Target, a DUF1841 family protein from Nitrospinota (possibly one domain of it): MDFDKESQQRILRVAADKNEGRPTEELDERIARVLELHPEFDSIWEEGDMASIPREINGMIVNPFVHTVLHVIIDRQLQVGDPDYIAAAHTRLTEQGMDSHEALHAIIAIYANLHFAGTRKSTQFDSLDYETQVNSLAYKTE

Starting binder, a nanobody: DVQLQASGGGSVQAGGSLRLSCVASQNIYIFLGLGWYRQVPGSQRERVALIDFIDTLYAGSVEGRFTISRDNAKNSIYLQMNNLKPEDSAVYYCRAGWRLSYWGQGTQVTVSS

This is the structural model for those sequences.
Amino acid sequence: MDFDKESQQRILRVAADKNEGRPTEELDERIARVLELHPEFDSIWEEGDMASIPREINGMIVNPFVHTVLHVIIDRQLQVGDPDYIAAAHTRLTEQGMDSHEALHAIIAIYANLHFAGTRKSTQFDSLDYETQVNSLAYKTE
Amino acid sequence: DVQLQASGGGSVQAGGSLRLSCVASQNIYIFLGLGWYRQVPGSQRERVALIDFIDTLYAGSVEGRFTISRDNAKNSIYLQMNNLKPEDSAVYYCRAGWRLSYWGQGTQVTVSS
């Protein structure tokens, strides 16, 4: 899934249909699961194209469309097991006591930083750096 | 328990630059509400800059002069402050959080004319 208008329209459609039962297509079912992680976005999807504008929510700057796409990307990596270190990191963080959703955000932050840095520099996604940074994730409990 | 340590404050003449750093005791990857705030005595803490994965937000009074950034490998966020003015003098605080907010100890910035 990419950060383009086609993906935005797909997310808006899935959000509009959320009470229609489980989607049959694998990508749409994934989008639906991701939307459930952020119910604070539910009313924003009713704004259509305005949902892709960054806004302050609960003292945080967030672009709901970009954030949702990032969740979809990481959800796919986990479910497919490719790269395999993503599932390993999520399991490790949750076994160390991190909330599952917060663990997703940690992985998302690494992916987003590398993806958007590469876009600004017109470079390919650095898979070695992705693996290195994900493997360095740790959570300390008291 | 999450500890945030802000540093890099000091005294500088107007027009100068300073770089603030904030180091977290946990990976900053787990925090979405990353930002810098400032407070002068007798006033409320004001938002200076916020950062998420790709977007930034600045107070109007600092836009174009200040830049927030993050270094995930060092568990740090930074505030580069250029073209400083006397009205930028304050105690600067870093914040991290998603559901709960964690605050660093302040670092004093003093800008003299």
């Amino acid at each position: 899934m990419d950060f383009d208008k086609e993906s935005q329209q797909r997310i808006l459609r899935v959000a509009a249909d959320k009470n229609e039962g489980r989607p049959t297509e694998e990508l749409d079912e994934r989008i639906a699961r991701v939307l459930e992680l952020h119910p604070e976005f539910d009313s924003i999807w009713e704004e259509g194209d305005m949902a892709s504008i960054p806004r302050e929510i609960n003292g945080m700057i967030v672009n709901p469309f970009v954030h949702t796409v990032l969740h979809v990307i990481i959800d796919r990596q986990l479910q497919v097991g490719d790269p395999d270190y993503i599932a390993a990191a999520h399991t490790r963080l949750t076994e160390q006591g991190m909330d599952s959703h917060e663990a997703l955000h940690a992985i998302i932050a690494i992916y987003a930083n590398l993806h958007f840095a590469g876009t600004r520099k017109s470079t390919q996604f650095d898979s070695l750096d992705y693996e290195t940074q994900v493997n360095s994730l740790a959570y300390k409990t008291e | 328990d999450v500890q945030l340590q802000a540093s890099g404050g000091g005294s500088v003449q107007a027009g100068g630059s300073l770089r603030l750093s904030c180091v977290a005791s946990q990976n900053i990857y787990i925090f979405l509400g990353l930002g810098w705030y400032r407070q002068v005595p007798g006033s409320q803490r004001e938002r200076v800059a916020l950062i998420d994965f790709i977007d930034t937000l600045y107070a109007g009074s600092v836009e174009g002069r200040f830049t927030i950034s993050r270094d995930n490998a060092k568990n740090s966020i930074y505030l580069q402050m250029n073209n400083l003015k006397p009205e930028d003098s304050a105690v600067y605080y870093c914040r991290a959080g998603w559901r709960l907010s964690y605050w660093g100890q302040g670092t004093q910035v003093t800008v003299s004319s």

The site combines a helical face, including target H67, L70, H105, A109 and F116, with strands bearing target E56, M60 and I61. Initially the binder's CDR1 lies along the helices and the target's tail, while CDR2 and CDR3 each reach both helices and strands. Numbering is sequential along each chain and follows no antibody scheme.

All structures and outcomes are computed rather than measured, with each replacement's effect inferred from a predicted interface.

## Trial 1: L32->Y

Binder L32, in CDR1, rests against target H105. According to the structural model, L32->Y increases binding to the target. The tyrosine reaches target A109 as well as H105, so broader coverage of this helix may explain the gain. Y32 is carried forward.

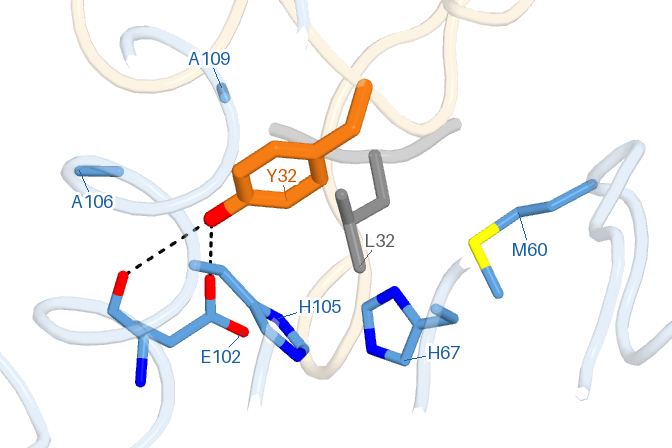
L32->Y near target H105 and A109, with the old side chain gray, the new one orange and target residues blue. Only one of the repeated predictions is pictured each time, with dashes for its possible hydrogen bonds; only those that persist from model to model count as bonds in the text.

## Trial 2: L50->I

Binder L50, in CDR2, lies across target E56, M60 and I61. L50->I leaves the binder's predicted hold far looser than that of the running best. No reliable pose emerges to explain why. Since the two side chains are isomers, shape probably matters here.

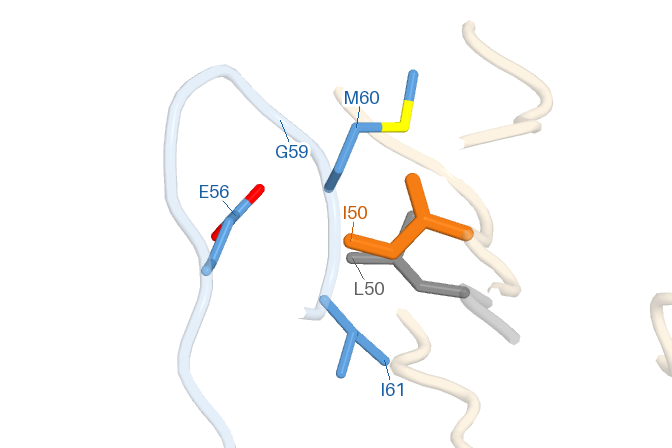
L50->I beside target E56, M60 and I61.

## Trial 3: L50->Y

The same leucine on the target's strands now becomes aromatic. Predicted affinity after L50->Y stands far below that of the running best. Again the binder cannot be placed with confidence. The site may suit leucine's outline better than either an earlier branch or a large ring, and L50 stays.

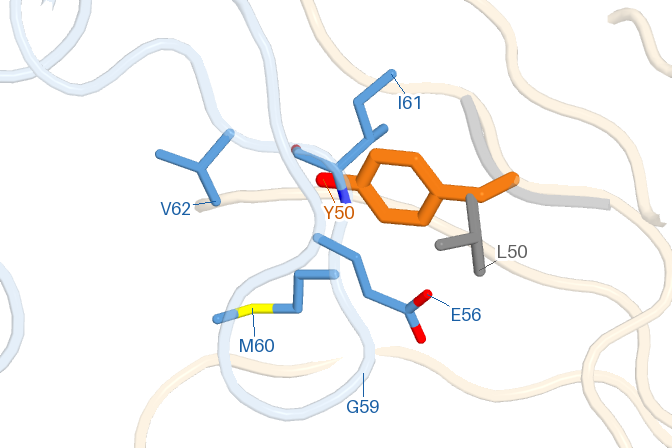
L50->Y, laid onto the earlier design's pose, with target E56, M60 and I61.

## Trial 4: I30->G, Y32->L and I54->L

In the binder's CDR1, I30 has no consistent contact and Y32 meets target H105 and A109. CDR2's I54 touches target V66 and F116. Here the three replacements raise predicted binding.

The pose shifts, with G30 grazing target A106, A109, I110 and L137. Binder L32 adds target M60, while L54 keeps only F116. Binder N27 and the Y29 backbone gain hydrogen bonds to target Q133 and N113, respectively. Glycine may let CDR1 settle closer, but no replacement can be credited alone. All three are kept.

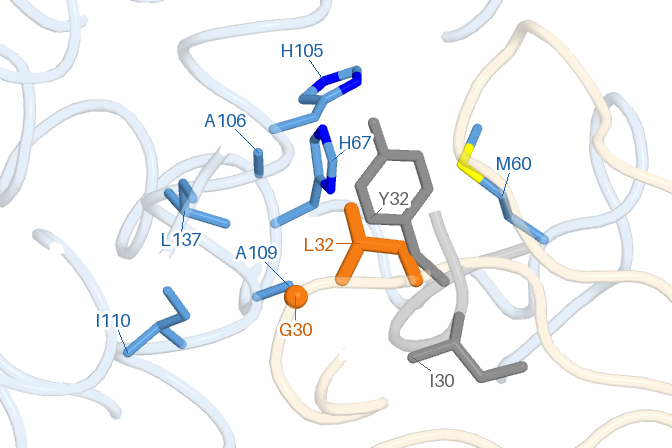
Y32->L and I30->G with target M60, H105, A109 and I110.

## Trial 5: L34->A

Binder L34, in CDR1, makes no lasting contact with the target. When L34->A is introduced into the running best, modelled binding improves. Alanine only brushes target M60, but binder Y37 gains a hydrogen bond to the target's G59 backbone. Less bulk may help neighbouring residues sit against the strands. A34 is carried forward.

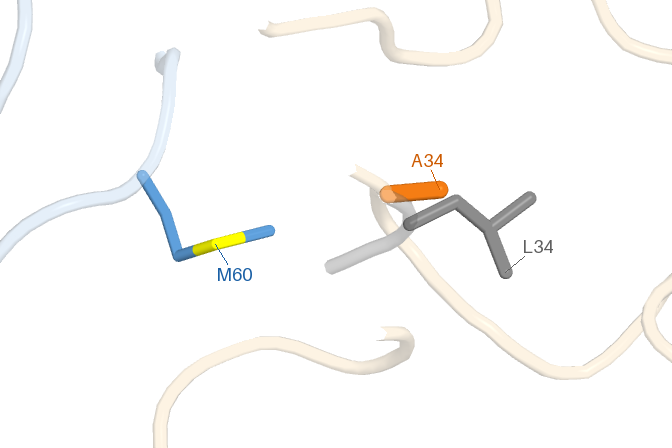
L34->A beside target M60.

## Trial 6: L32->F

Binder L32 now contacts target H105 and A109. L32->F is expected to weaken the complex greatly. The ring meets target H67, I108 and A109, and binder F53 loses its backbone hydrogen bond to target R120. Tyrosine is favored in trial 1, so ring size alone is an unlikely cause. The missing hydroxyl or the since-altered CDR1 may matter. L32 stays.

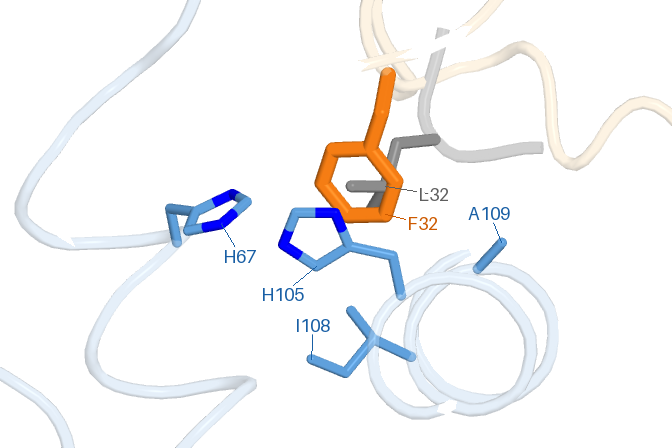
L32->F among target H67, H105, I108 and A109.

## Trial 7: N27->Y, G30->M and W98->V

Binder N27 hydrogen-bonds to target Q133 and S136, and G30 skims the helical face. CDR3's W98 nestles among target H38, F41, M60, V62, H67 and H105. According to the model, these replacements together decrease binding.

Binder Y27 rests on target L137, M30 finds no stable partner, and V98 just reaches target M60. Losing the tryptophan's packing and CDR1's hydrogen bonds could both contribute. None is kept.

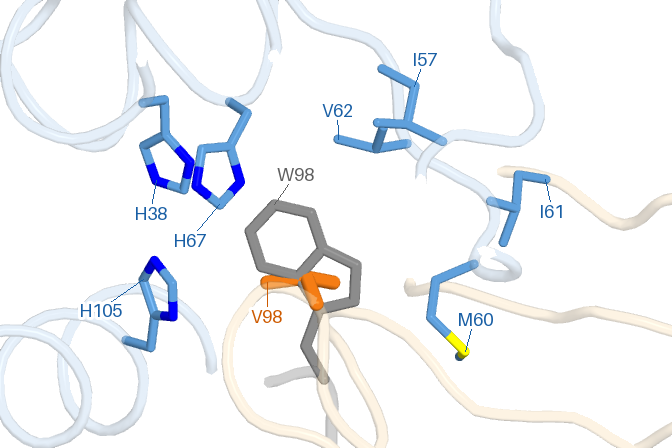
W98->V with target H38, M60, V62, H67 and H105.

## Trial 8: I51->V

Binder I51, in CDR2, makes only glancing contact with target I61. I51->V leaves the predicted hold about as it is in the running best. Valine's contact is equally light, suggesting that the lost carbon contributes little. I51 is retained.

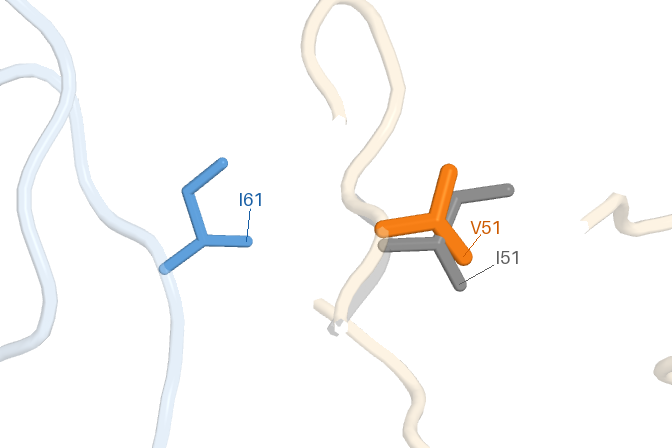
I51->V beside target I61.

## Trial 9: A34->G

Binder A34 lightly touches target M60. Computed affinity after A34->G stands roughly level with that of the running best. Glycine keeps that faint contact. With alanine ahead of leucine and similar to glycine, smallness seems to be what counts. A34 stays.

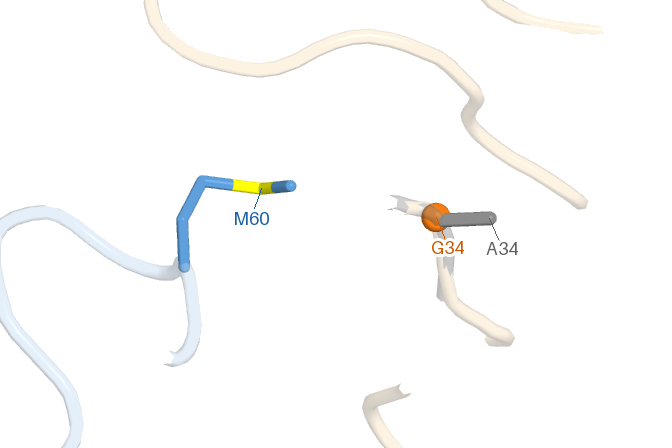
A34->G next to target M60.

## Trial 10: R99->W

Binder R99, in CDR3, hydrogen-bonds to target H101 and forms a salt bridge with E102. Here R99->W lowers predicted binding. Tryptophan makes neither interaction and merely grazes target E102, whose acidic side chain probably favors a positive partner. R99 is retained.

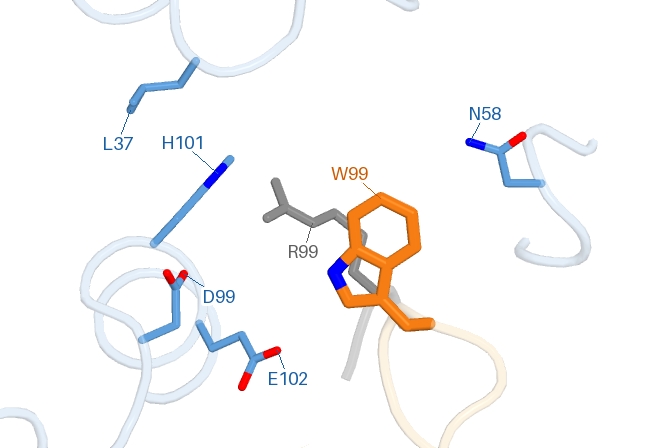
R99->W near target D99, H101 and E102.

## Trial 11: L50->G, F53->W and R99->V

Binder L50 covers the strands, and R99 engages target H101 and E102. CDR2's F53 sits against target V66, L70, A112, N113 and F116, its backbone bonded to R120. When these replacements enter the running best, modelled binding is greatly weakened.

In a shifted pose, G50 scarcely reaches target I61, W53 moves toward target H67, I108 and A109, and V99 contacts target H101 and E102 without a salt bridge. Earlier trials make positions 50 and 99 plausible causes, leaving the effect of W53 unknown. All three are dropped.

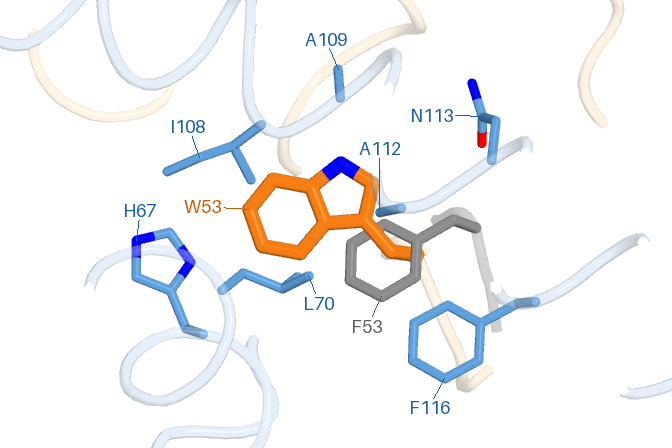
F53->W among target H67, L70, A112 and F116.

## Trial 12: Y29->N

Binder Y29, in CDR1, leans on target N113 and Q133, while its backbone hydrogen-bonds to target I110 and N113. Y29->N is expected to strengthen the complex. Asparagine preserves the backbone bonds and adds a hydrogen bond to target Q133, and binder R70 gains one to N113. A compact amide likely suits these polar neighbours better than a ring. N29 is carried forward.

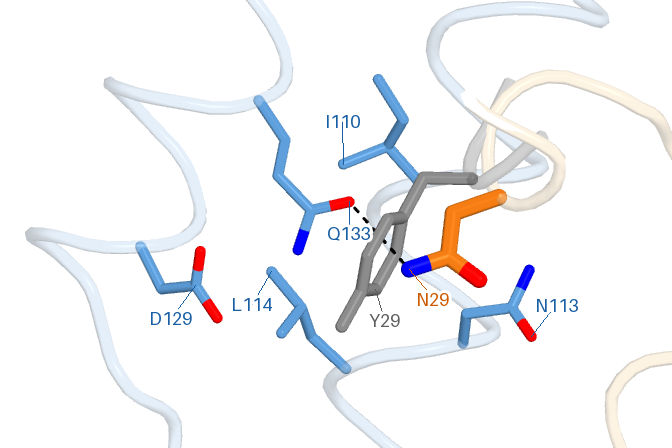
Y29->N with target I110, N113 and Q133.

## Trial 13: L54->W

Binder L54 lies against target F116. According to the structural model, L54->W decreases binding. Tryptophan still meets F116, but adjacent binder F53 loses contact with target V66 and its bond to R120. The added bulk may displace this neighbour. L54 stays.

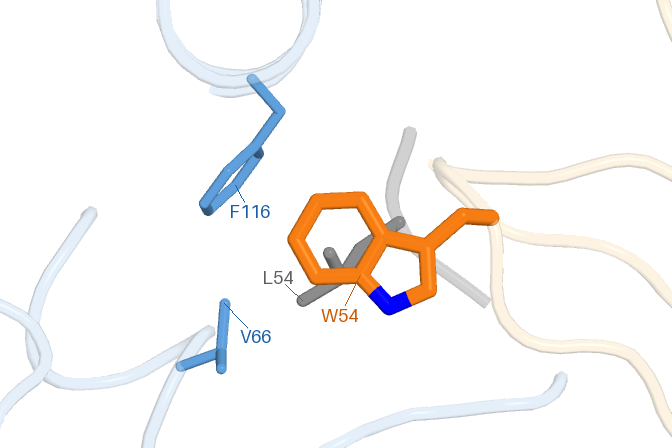
L54->W beside target V66 and F116.

## Trial 14: T56->W

Binder T56, in CDR2, just brushes target I61. T56->W leaves the modelled hold much looser than that of the running best. The binder shifts, with tryptophan grazing target P54, and CDR1 loses hydrogen bonds to target I110, N113 and Q133. The earlier pose probably lacks room for the ring. T56 is retained.

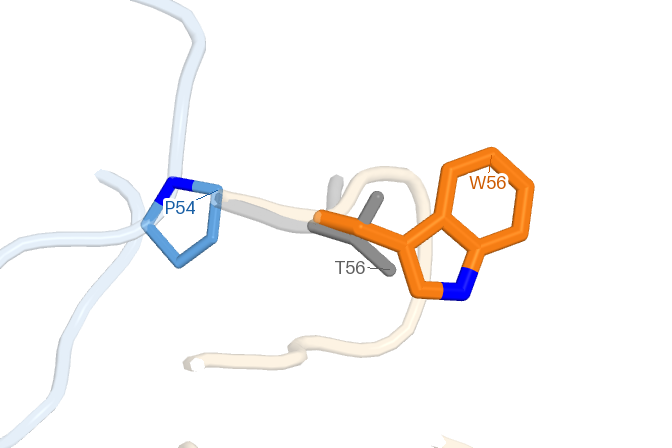
T56->W near target P54, with the old binder laid onto the new pose.

## Trial 15: G33->A

Binder G33, in CDR1, makes faint contact with target M60. Predicted affinity after G33->A stands far below that of the running best. Alanine meets target I61 in a shifted pose, and CDR1 loses hydrogen bonds to target I110 and Q133. Even a methyl group may crowd this spot, or the loop may need glycine's backbone freedom. G33 stays.

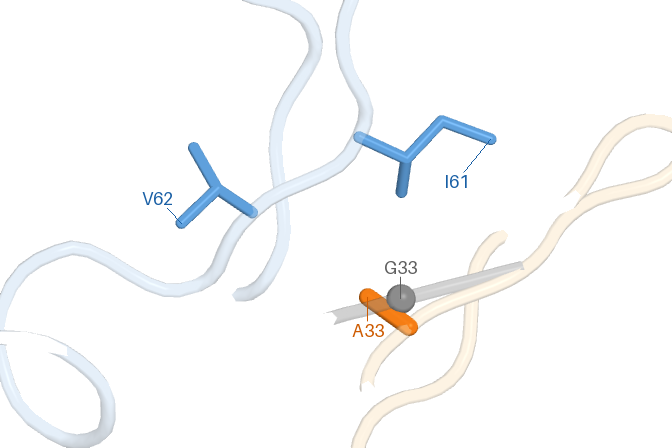
G33->A near target I61 and V62, with the old binder laid onto the new pose.

## Trial 16: L54->V

Binder L54, resting on target F116, now becomes smaller. Here L54->V keeps predicted binding about steady. Valine still reaches F116, suggesting that a modest aliphatic side chain suffices. L54 is retained.

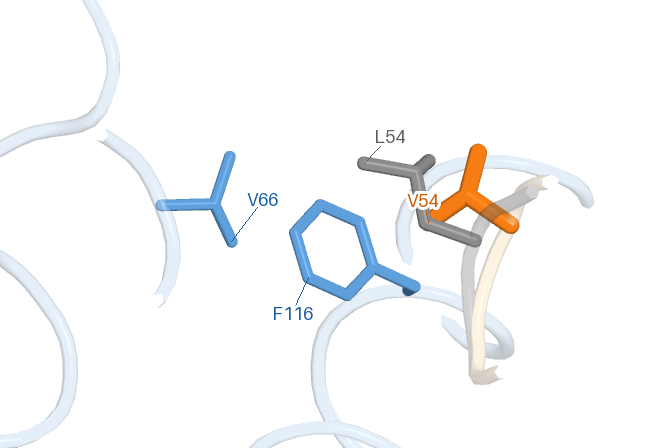
L54->V with target V66 and F116.

## The overall best and what the target favors

The overall best comes from trial 12: DVQLQASGGGSVQAGGSLRLSCVASQNINGFLGAGWYRQVPGSQRERVALIDFLDTLYAGSVEGRFTISRDNAKNSIYLQMNNLKPEDSAVYYCRAGWRLSYWGQGTQVTVSS

It carries Y29->N, I30->G, L34->A and I54->L. Its interface is confidently modelled, and it is predicted to bind far better than the start.

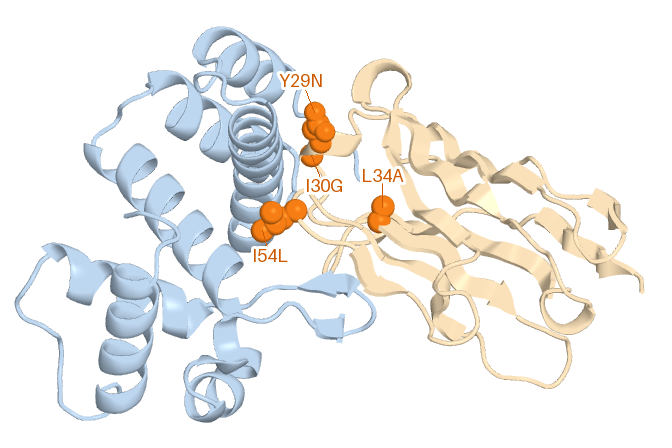
The whole final complex, with the target pale blue, the binder pale orange and side chains that differ from the start as orange spheres.

The predictions favor a hydrophobic centre, with binder L50 on target E56, M60 and I61, binder F53 against the helices, and binder W98 between helices and strands. Leucine at 50 has direct support from single replacements, whereas the case for the two aromatics rests on contacts and combined changes.

Around this centre they favor polar partners: binder N27 and N29 for target Q133, the N29 backbone for target I110 and N113, and a positive side chain at binder 99 for target E102. Elsewhere in the binder they favor glycine at 33, alanine or glycine at 34, leucine or valine at 54 and, less certainly, glycine at 30. They argue against isoleucine or tyrosine at 50, tryptophan at 54, 56 or 99, and phenylalanine at 32 in the remodelled CDR1.